The target is a DNA-binding MarR family transcriptional regulator from Sphingomonadaceae.

Target sequence: MDVQAYEAPLTKWKATVLDYVRSGVPDLTNRQMALLMLIHMDEGPHTIRGVAKLLKVTKPVITRALNRLTDLRLARRAPNPADKRDVFAVATPEGAEFLQKLQRLSLGHA

Starting nanobody, numbered sequentially along the chain: EVQLVESGGGVVQPGGSLRLSCVASRIFGRNYFMAWYRQTPGNQRDWLATIIGRSSTSYADSVKGRFTVSRDNAKNTVYLQMNSLRPEDTALYYCRDEGSEYWGQGTLVTVSS

Every structure and binding effect described here is inferred by computation rather than observed.

Do the replacements G29F and Y32T, in the binder's CDR1, sacrifice binding strength?

Prediction: No, strength improves. Position 29 has no steady target contact before or after, and Y32 gives up only a faint touch on target A91. The binder shifts, however, so that its I27 packs against target A96 and Q100, and its F28 against target M41. The benefit is probably indirect, through loop shape. This mutant becomes the current lead.

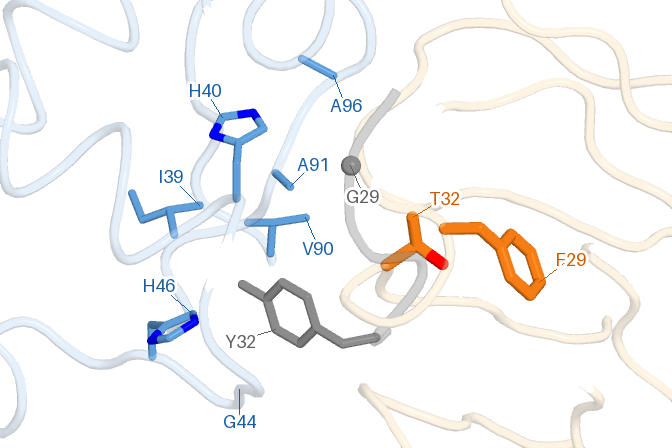
Y32T and G29F near target H40, V90 and A91, with old side chains gray, new ones orange and target residues blue. Only one of the repeated predictions is pictured each time, with dashes for its possible hydrogen bonds; a bond that most other predictions lack is treated as absent in the text.

Is R26K in CDR1, with S56G in CDR2, a neutral change for binding?

Prediction: No, it is highly detrimental, and no reliable bound structure emerges. In the current lead, R26 brushes target A91, T92, P93 and A96, while S56 grazes target P45. Lysine keeps the charge but lacks arginine's broad, flat tip, and glycine may make CDR2 floppier. Either could matter.

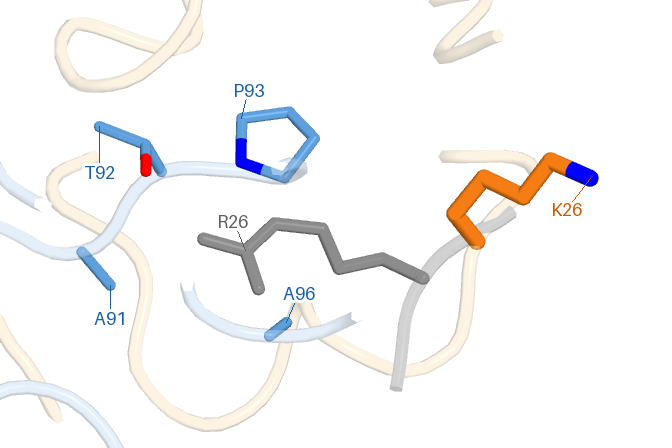
R26K beside target A91, T92, P93 and A96.

True or false: I27S and N31W, both in CDR1, would boost affinity.

Prediction: False; affinity drops steeply, and the binder's placement becomes uncertain. I27 normally rests on target A96 and Q100, while N31 hydrogen-bonds to the backbone of target H40, M41 and E43. Serine offers little packing surface, and tryptophan is unlikely to reproduce the bonds of a small amide.

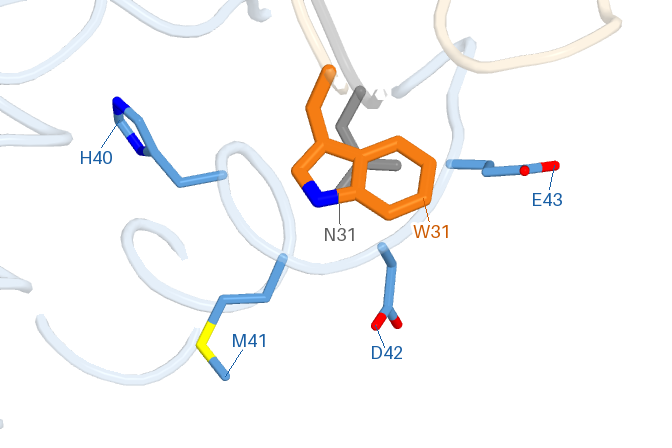
N31W beside target H40, M41, D42 and E43.

Relative to the current lead, is the CDR3 mutant D97V a tighter or a looser binder?

Prediction: Much looser, with no dependable model of the complex. D97 only skims target A91 and P93, so its contacts do not explain the loss. The aspartate may instead support the binder's own loop structure.

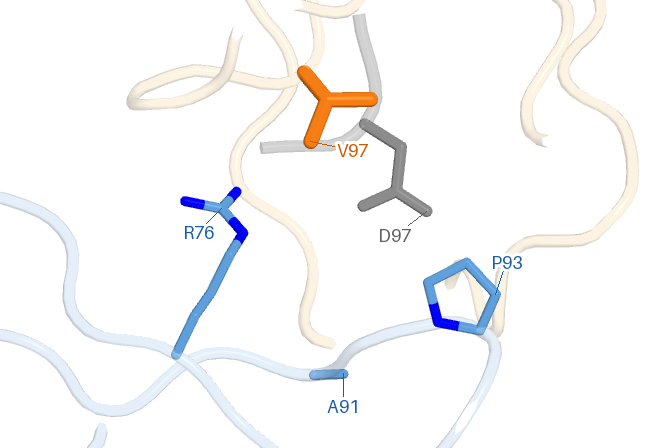
D97V near target R76, A91 and P93.

Does F33T, in CDR1, make this a better binder?

Prediction: Yes, it does. F33 lies against target F88 and V90, whereas T33 keeps only V90, and binder F28 also leaves target M41. Lost contacts cannot account for a gain, but a small branched side chain may sit more comfortably against this strand than a ring. The mutant takes over as the current lead.

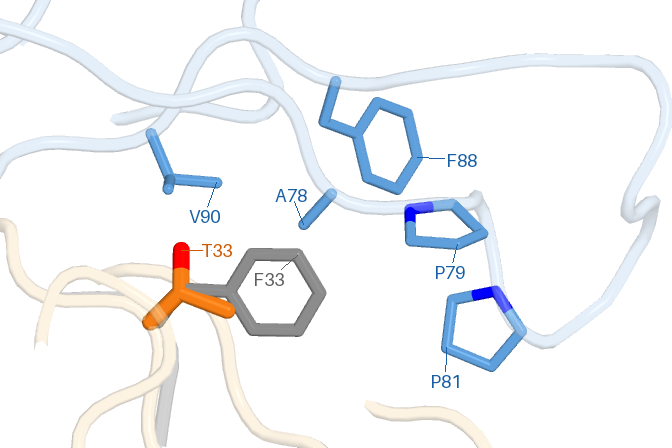
F33T near target P81, F88 and V90.

Would S58Y in CDR2, with G99L in CDR3, tighten or loosen the grip?

Prediction: Loosen it greatly, leaving no trustworthy binding arrangement. S58 has no steady partner, but G99 lies close to target R76 and the stretch from V90 to P93. Leucine may find no room there, although the tyrosine could also contribute.

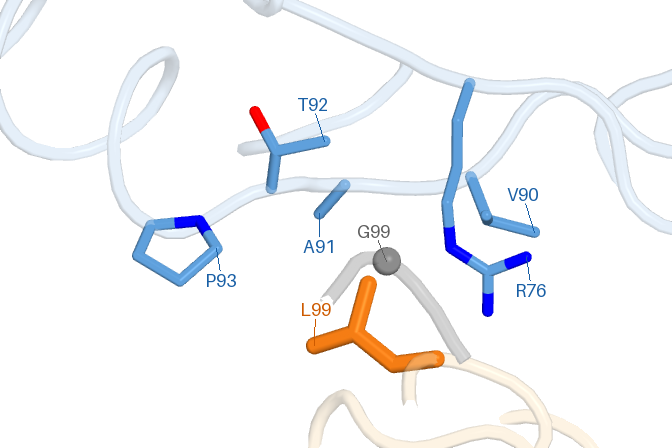
G99L beside target R76 and V90 through P93.

At the same positions, do S58R and G99P sacrifice binding strength?

Prediction: Yes, heavily, and again the complex cannot be modelled with confidence. Proline adds bulk and restricts the backbone where glycine nestles near the target, while arginine puts a charge at position 58. Their effects cannot be separated.

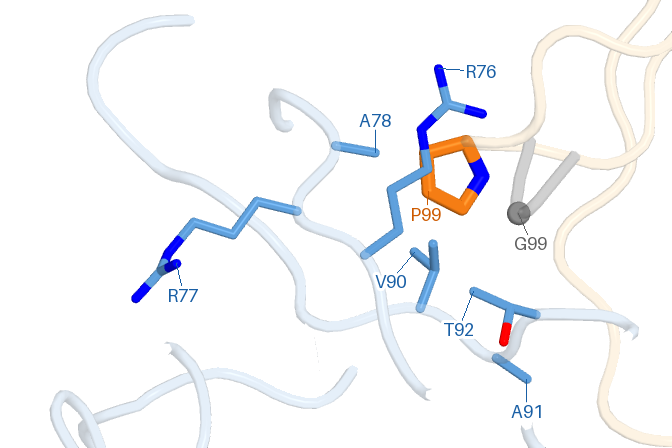
G99P, laid onto the earlier design's pose, near target R76, V90 and A91.

Is I27F in CDR1, with S100W in CDR3, neutral for binding?

Prediction: No, it is detrimental. F27 packs on target E97 and Q100 but loses isoleucine's contact with A96. W100 merely repeats what serine does, packing on target P93 and bonding through its backbone to target R76. Binder R26 gains a contact with target T92, yet the larger rings appear to fit less well overall.

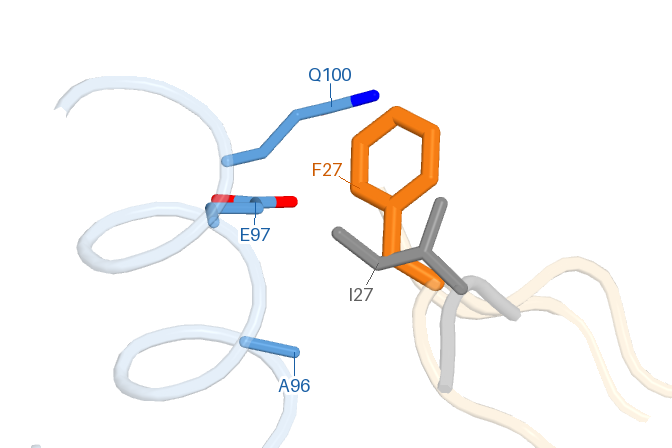
I27F beside target A96, E97 and Q100.

True or false: I52F and S56N, both in CDR2, would raise affinity.

Prediction: True, affinity goes up. F52 retains the packing on target G44, P45 and F88 and adds a backbone-to-backbone hydrogen bond with G44. Where serine only grazed target P45, N56 packs on E43 and P45 and hydrogen-bonds to E43 and the G44 backbone. Binder S55 adds a backbone bond to target E43, while binder N31 loses its packing on target H40. An amide plausibly suits this loop's exposed polar groups, and the pair enters the current lead.

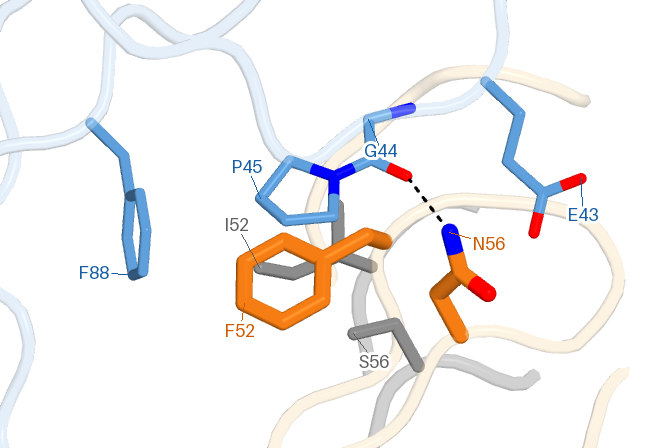
I52F and S56N beside target E43, G44, P45 and F88.

Compared with the current lead, is the mutant with S55G in CDR2 and G99S in CDR3 tighter or looser?

Prediction: Far looser, with no convincing bound position. S55 bonds to target E43 through both backbone and side chain, and glycine removes the hydroxyl. Even serine may be too large at position 99, though G99 is never changed alone.

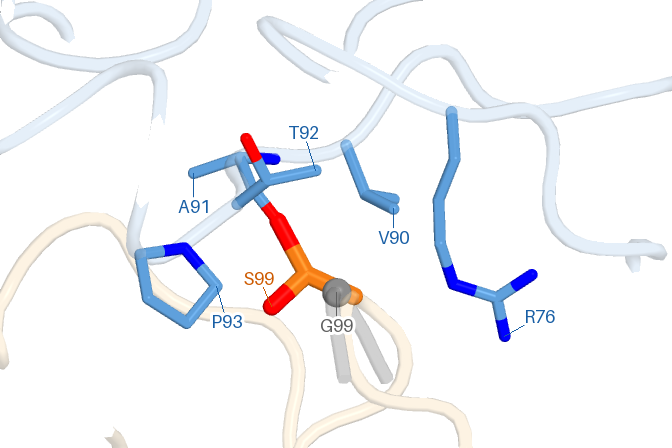
G99S beside target R76 and V90 through P93.

Do I27A in CDR1 and E98P in CDR3 make a better binder?

Prediction: No, a much worse one. A27 loses isoleucine's packing on target A96, E97 and Q100. P98, which has no backbone NH, loses the backbone bond to target R76 and only brushes target A78 and P79. The binder shifts: its F29 reaches target P93, but its V2, R26 and F28 lose their holds on target P93, A91 and A96, respectively.

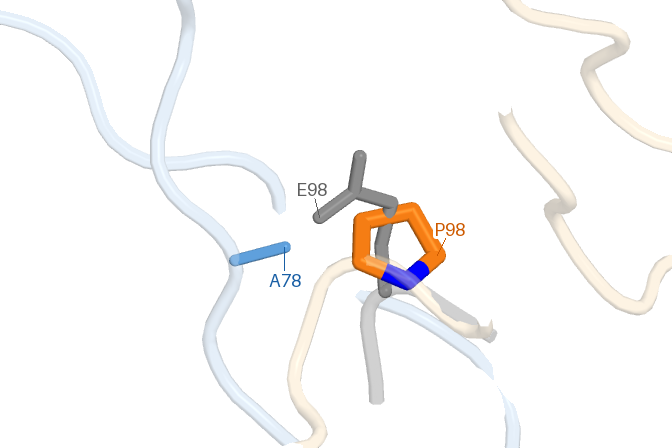
E98P near target A78, with the old binder laid onto the new pose.

Would R26M in CDR1, with G53Y in CDR2, tighten or loosen the grip?

Prediction: Loosen it sharply, leaving the binding geometry in doubt. R26 packs on target P93 and hydrogen-bonds to the backbone of target A91, a bond methionine's side chain cannot donate. Tyrosine may also crowd the spot where G53 approaches target E43.

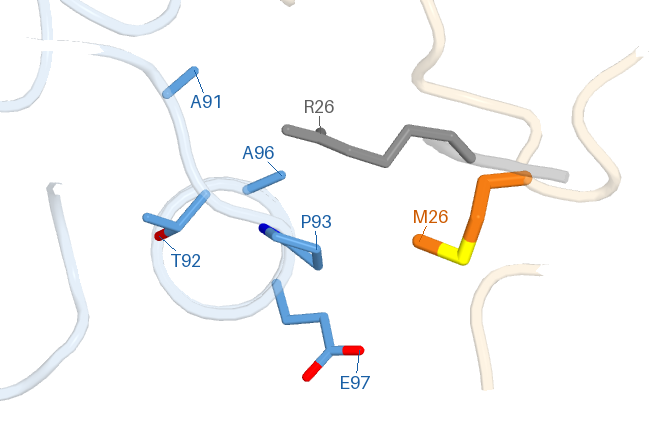
R26M, laid onto the earlier design's pose, near target A91, T92 and P93.

Does D97G, in CDR3, sacrifice binding strength?

Prediction: Yes, a great deal. The light touches on target A91 and P93 vanish. More tellingly, binder V2 and R26 both leave target P93, and R26 loses its bond to target A91. Together with D97V, this suggests that the aspartate holds nearby binder residues in place.

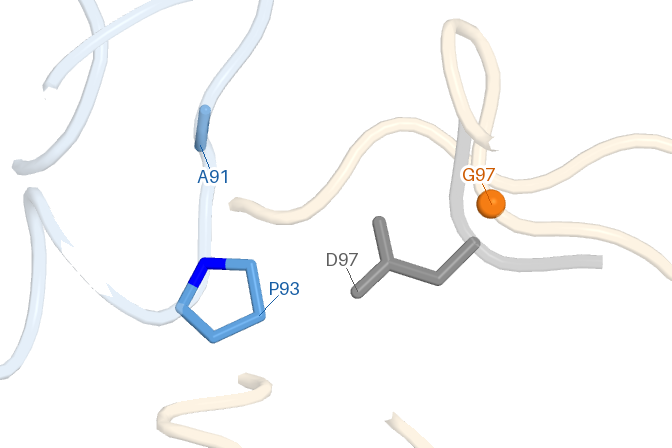
D97G near target A91 and P93.

Is R30K in CDR1, with S58Q in CDR2, neutral for binding?

Prediction: No, it is beneficial. Neither residue at position 30 contacts the target steadily. Serine 58 only skims target A82, whereas the longer glutamine hydrogen-bonds to target N80, amide to amide. Binder N31 and R54 gain bonds to target E43 as binder N56 loses one. The N80 bond is a plausible contributor, though neither replacement is tested alone. Both carry forward in the current lead.

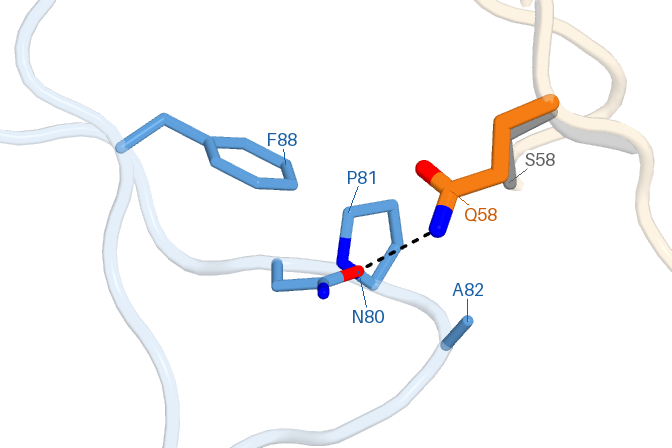
S58Q beside target N80, P81, A82 and F88.

True or false: N31R in CDR1, with R96H in CDR3, would boost affinity.

Prediction: False; affinity goes down. R31 keeps the bond to the target's M41 backbone and packs on H40 and M41, but loses D42 and the bond to E43. H96 removes a positive charge near target R76, which ought to help. However, binder I27 leaves target Q100, binder F28 leaves target L99, and binder R54 loses its bond to target E43. These losses seem to outweigh any relief.

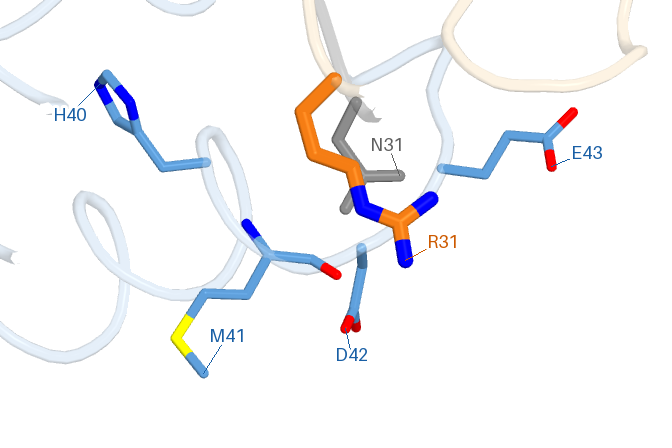
N31R beside target H40, M41, D42 and E43.

Against the current lead, is the mutant with G53N in CDR2 and R96A in CDR3 tighter or looser?

Prediction: Much looser. Unlike glycine, N53 packs on target E43 and bonds to the backbone of D42 and G44. Binder R54 gains a bond to target M41, but binder N31 loses its own. As in the R96H mutant, the like charge near target R76 disappears, and so does the packing on target L99 and Q100. Binder R96 may therefore help position CDR1.

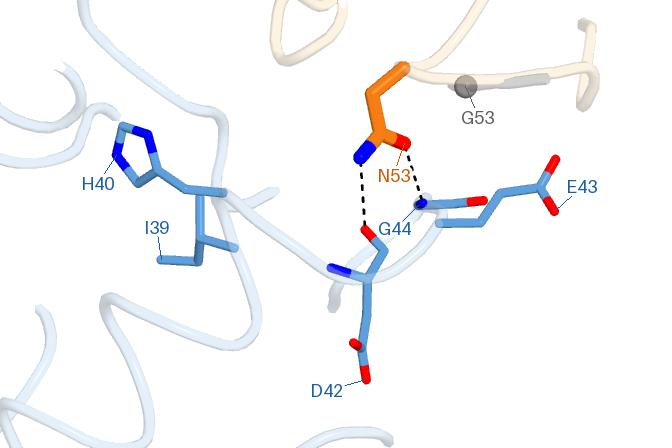
G53N beside target D42, E43 and G44.

Do N31Y in CDR1 and F52Y in CDR2 make a better binder?

Prediction: No, a worse one. Y31 packs along target H40 to E43 but makes none of asparagine's hydrogen bonds. Y52 keeps the packing on target G44, P45 and F88 but loses the backbone bond to G44, and binder R54 loses its bond to target E43. Packing seems a poor substitute for hydrogen bonds on this loop.

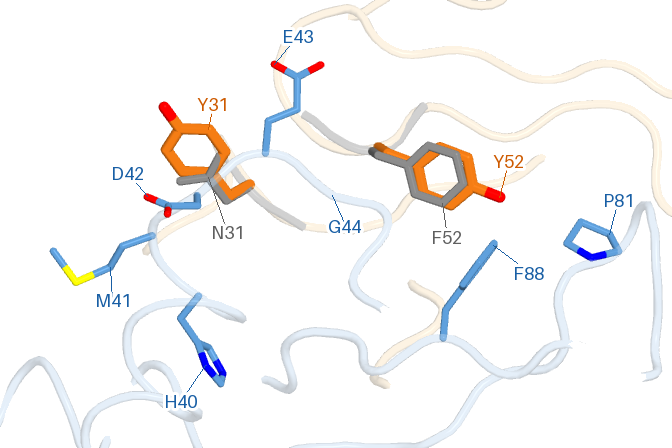
N31Y and F52Y near target H40 through G44, P81 and F88.

The best design overall carries G29F, R30K, Y32T, F33T, I52F, S56N and S58Q. It is predicted to bind far better than the starting nanobody, with a confidently modelled interface.

Final sequence: EVQLVESGGGVVQPGGSLRLSCVASRIFFKNTTMAWYRQTPGNQRDWLATIFGRSNTQYADSVKGRFTVSRDNAKNTVYLQMNSLRPEDTALYYCRDEGSEYWGQGTLVTVSS

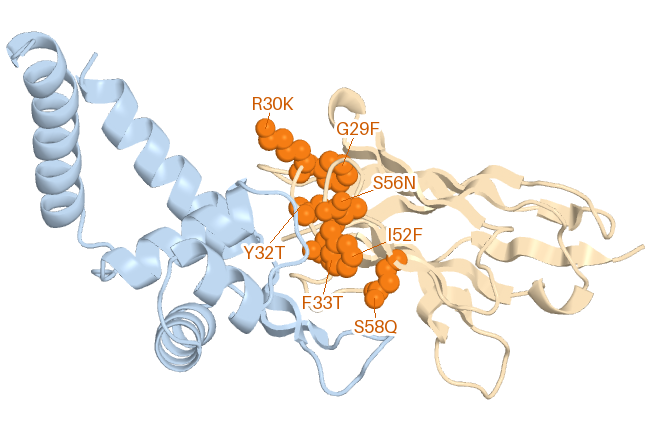
The whole final complex, with the target pale blue, the binder pale orange and side chains that differ from the start as orange spheres.

What, then, does this target want? Along its M41 to P45 stretch, the predictions favor compact hydrogen-bonding side chains, namely binder N31, S55 and N56, with F52 covering target G44, P45 and F88. Binder Q58 reaches target N80, W47 rests on target P81, and a small T33 meets target V90. On the target helix from P93 to Q100, they favor nonpolar packing by binder V2, I27 and F28, with R26 bonding to the adjacent A91 backbone.

The predictions also favor keeping binder D97, despite its faint contacts. Less certainly, since these are only changed in pairs, they favor keeping R96 and the glycines at 53 and 99. They argue against bulky residues at 31, either shrinking or enlarging I27, and proline at 98, and against any new contact that costs the binder its existing hold on the target's loop or helix.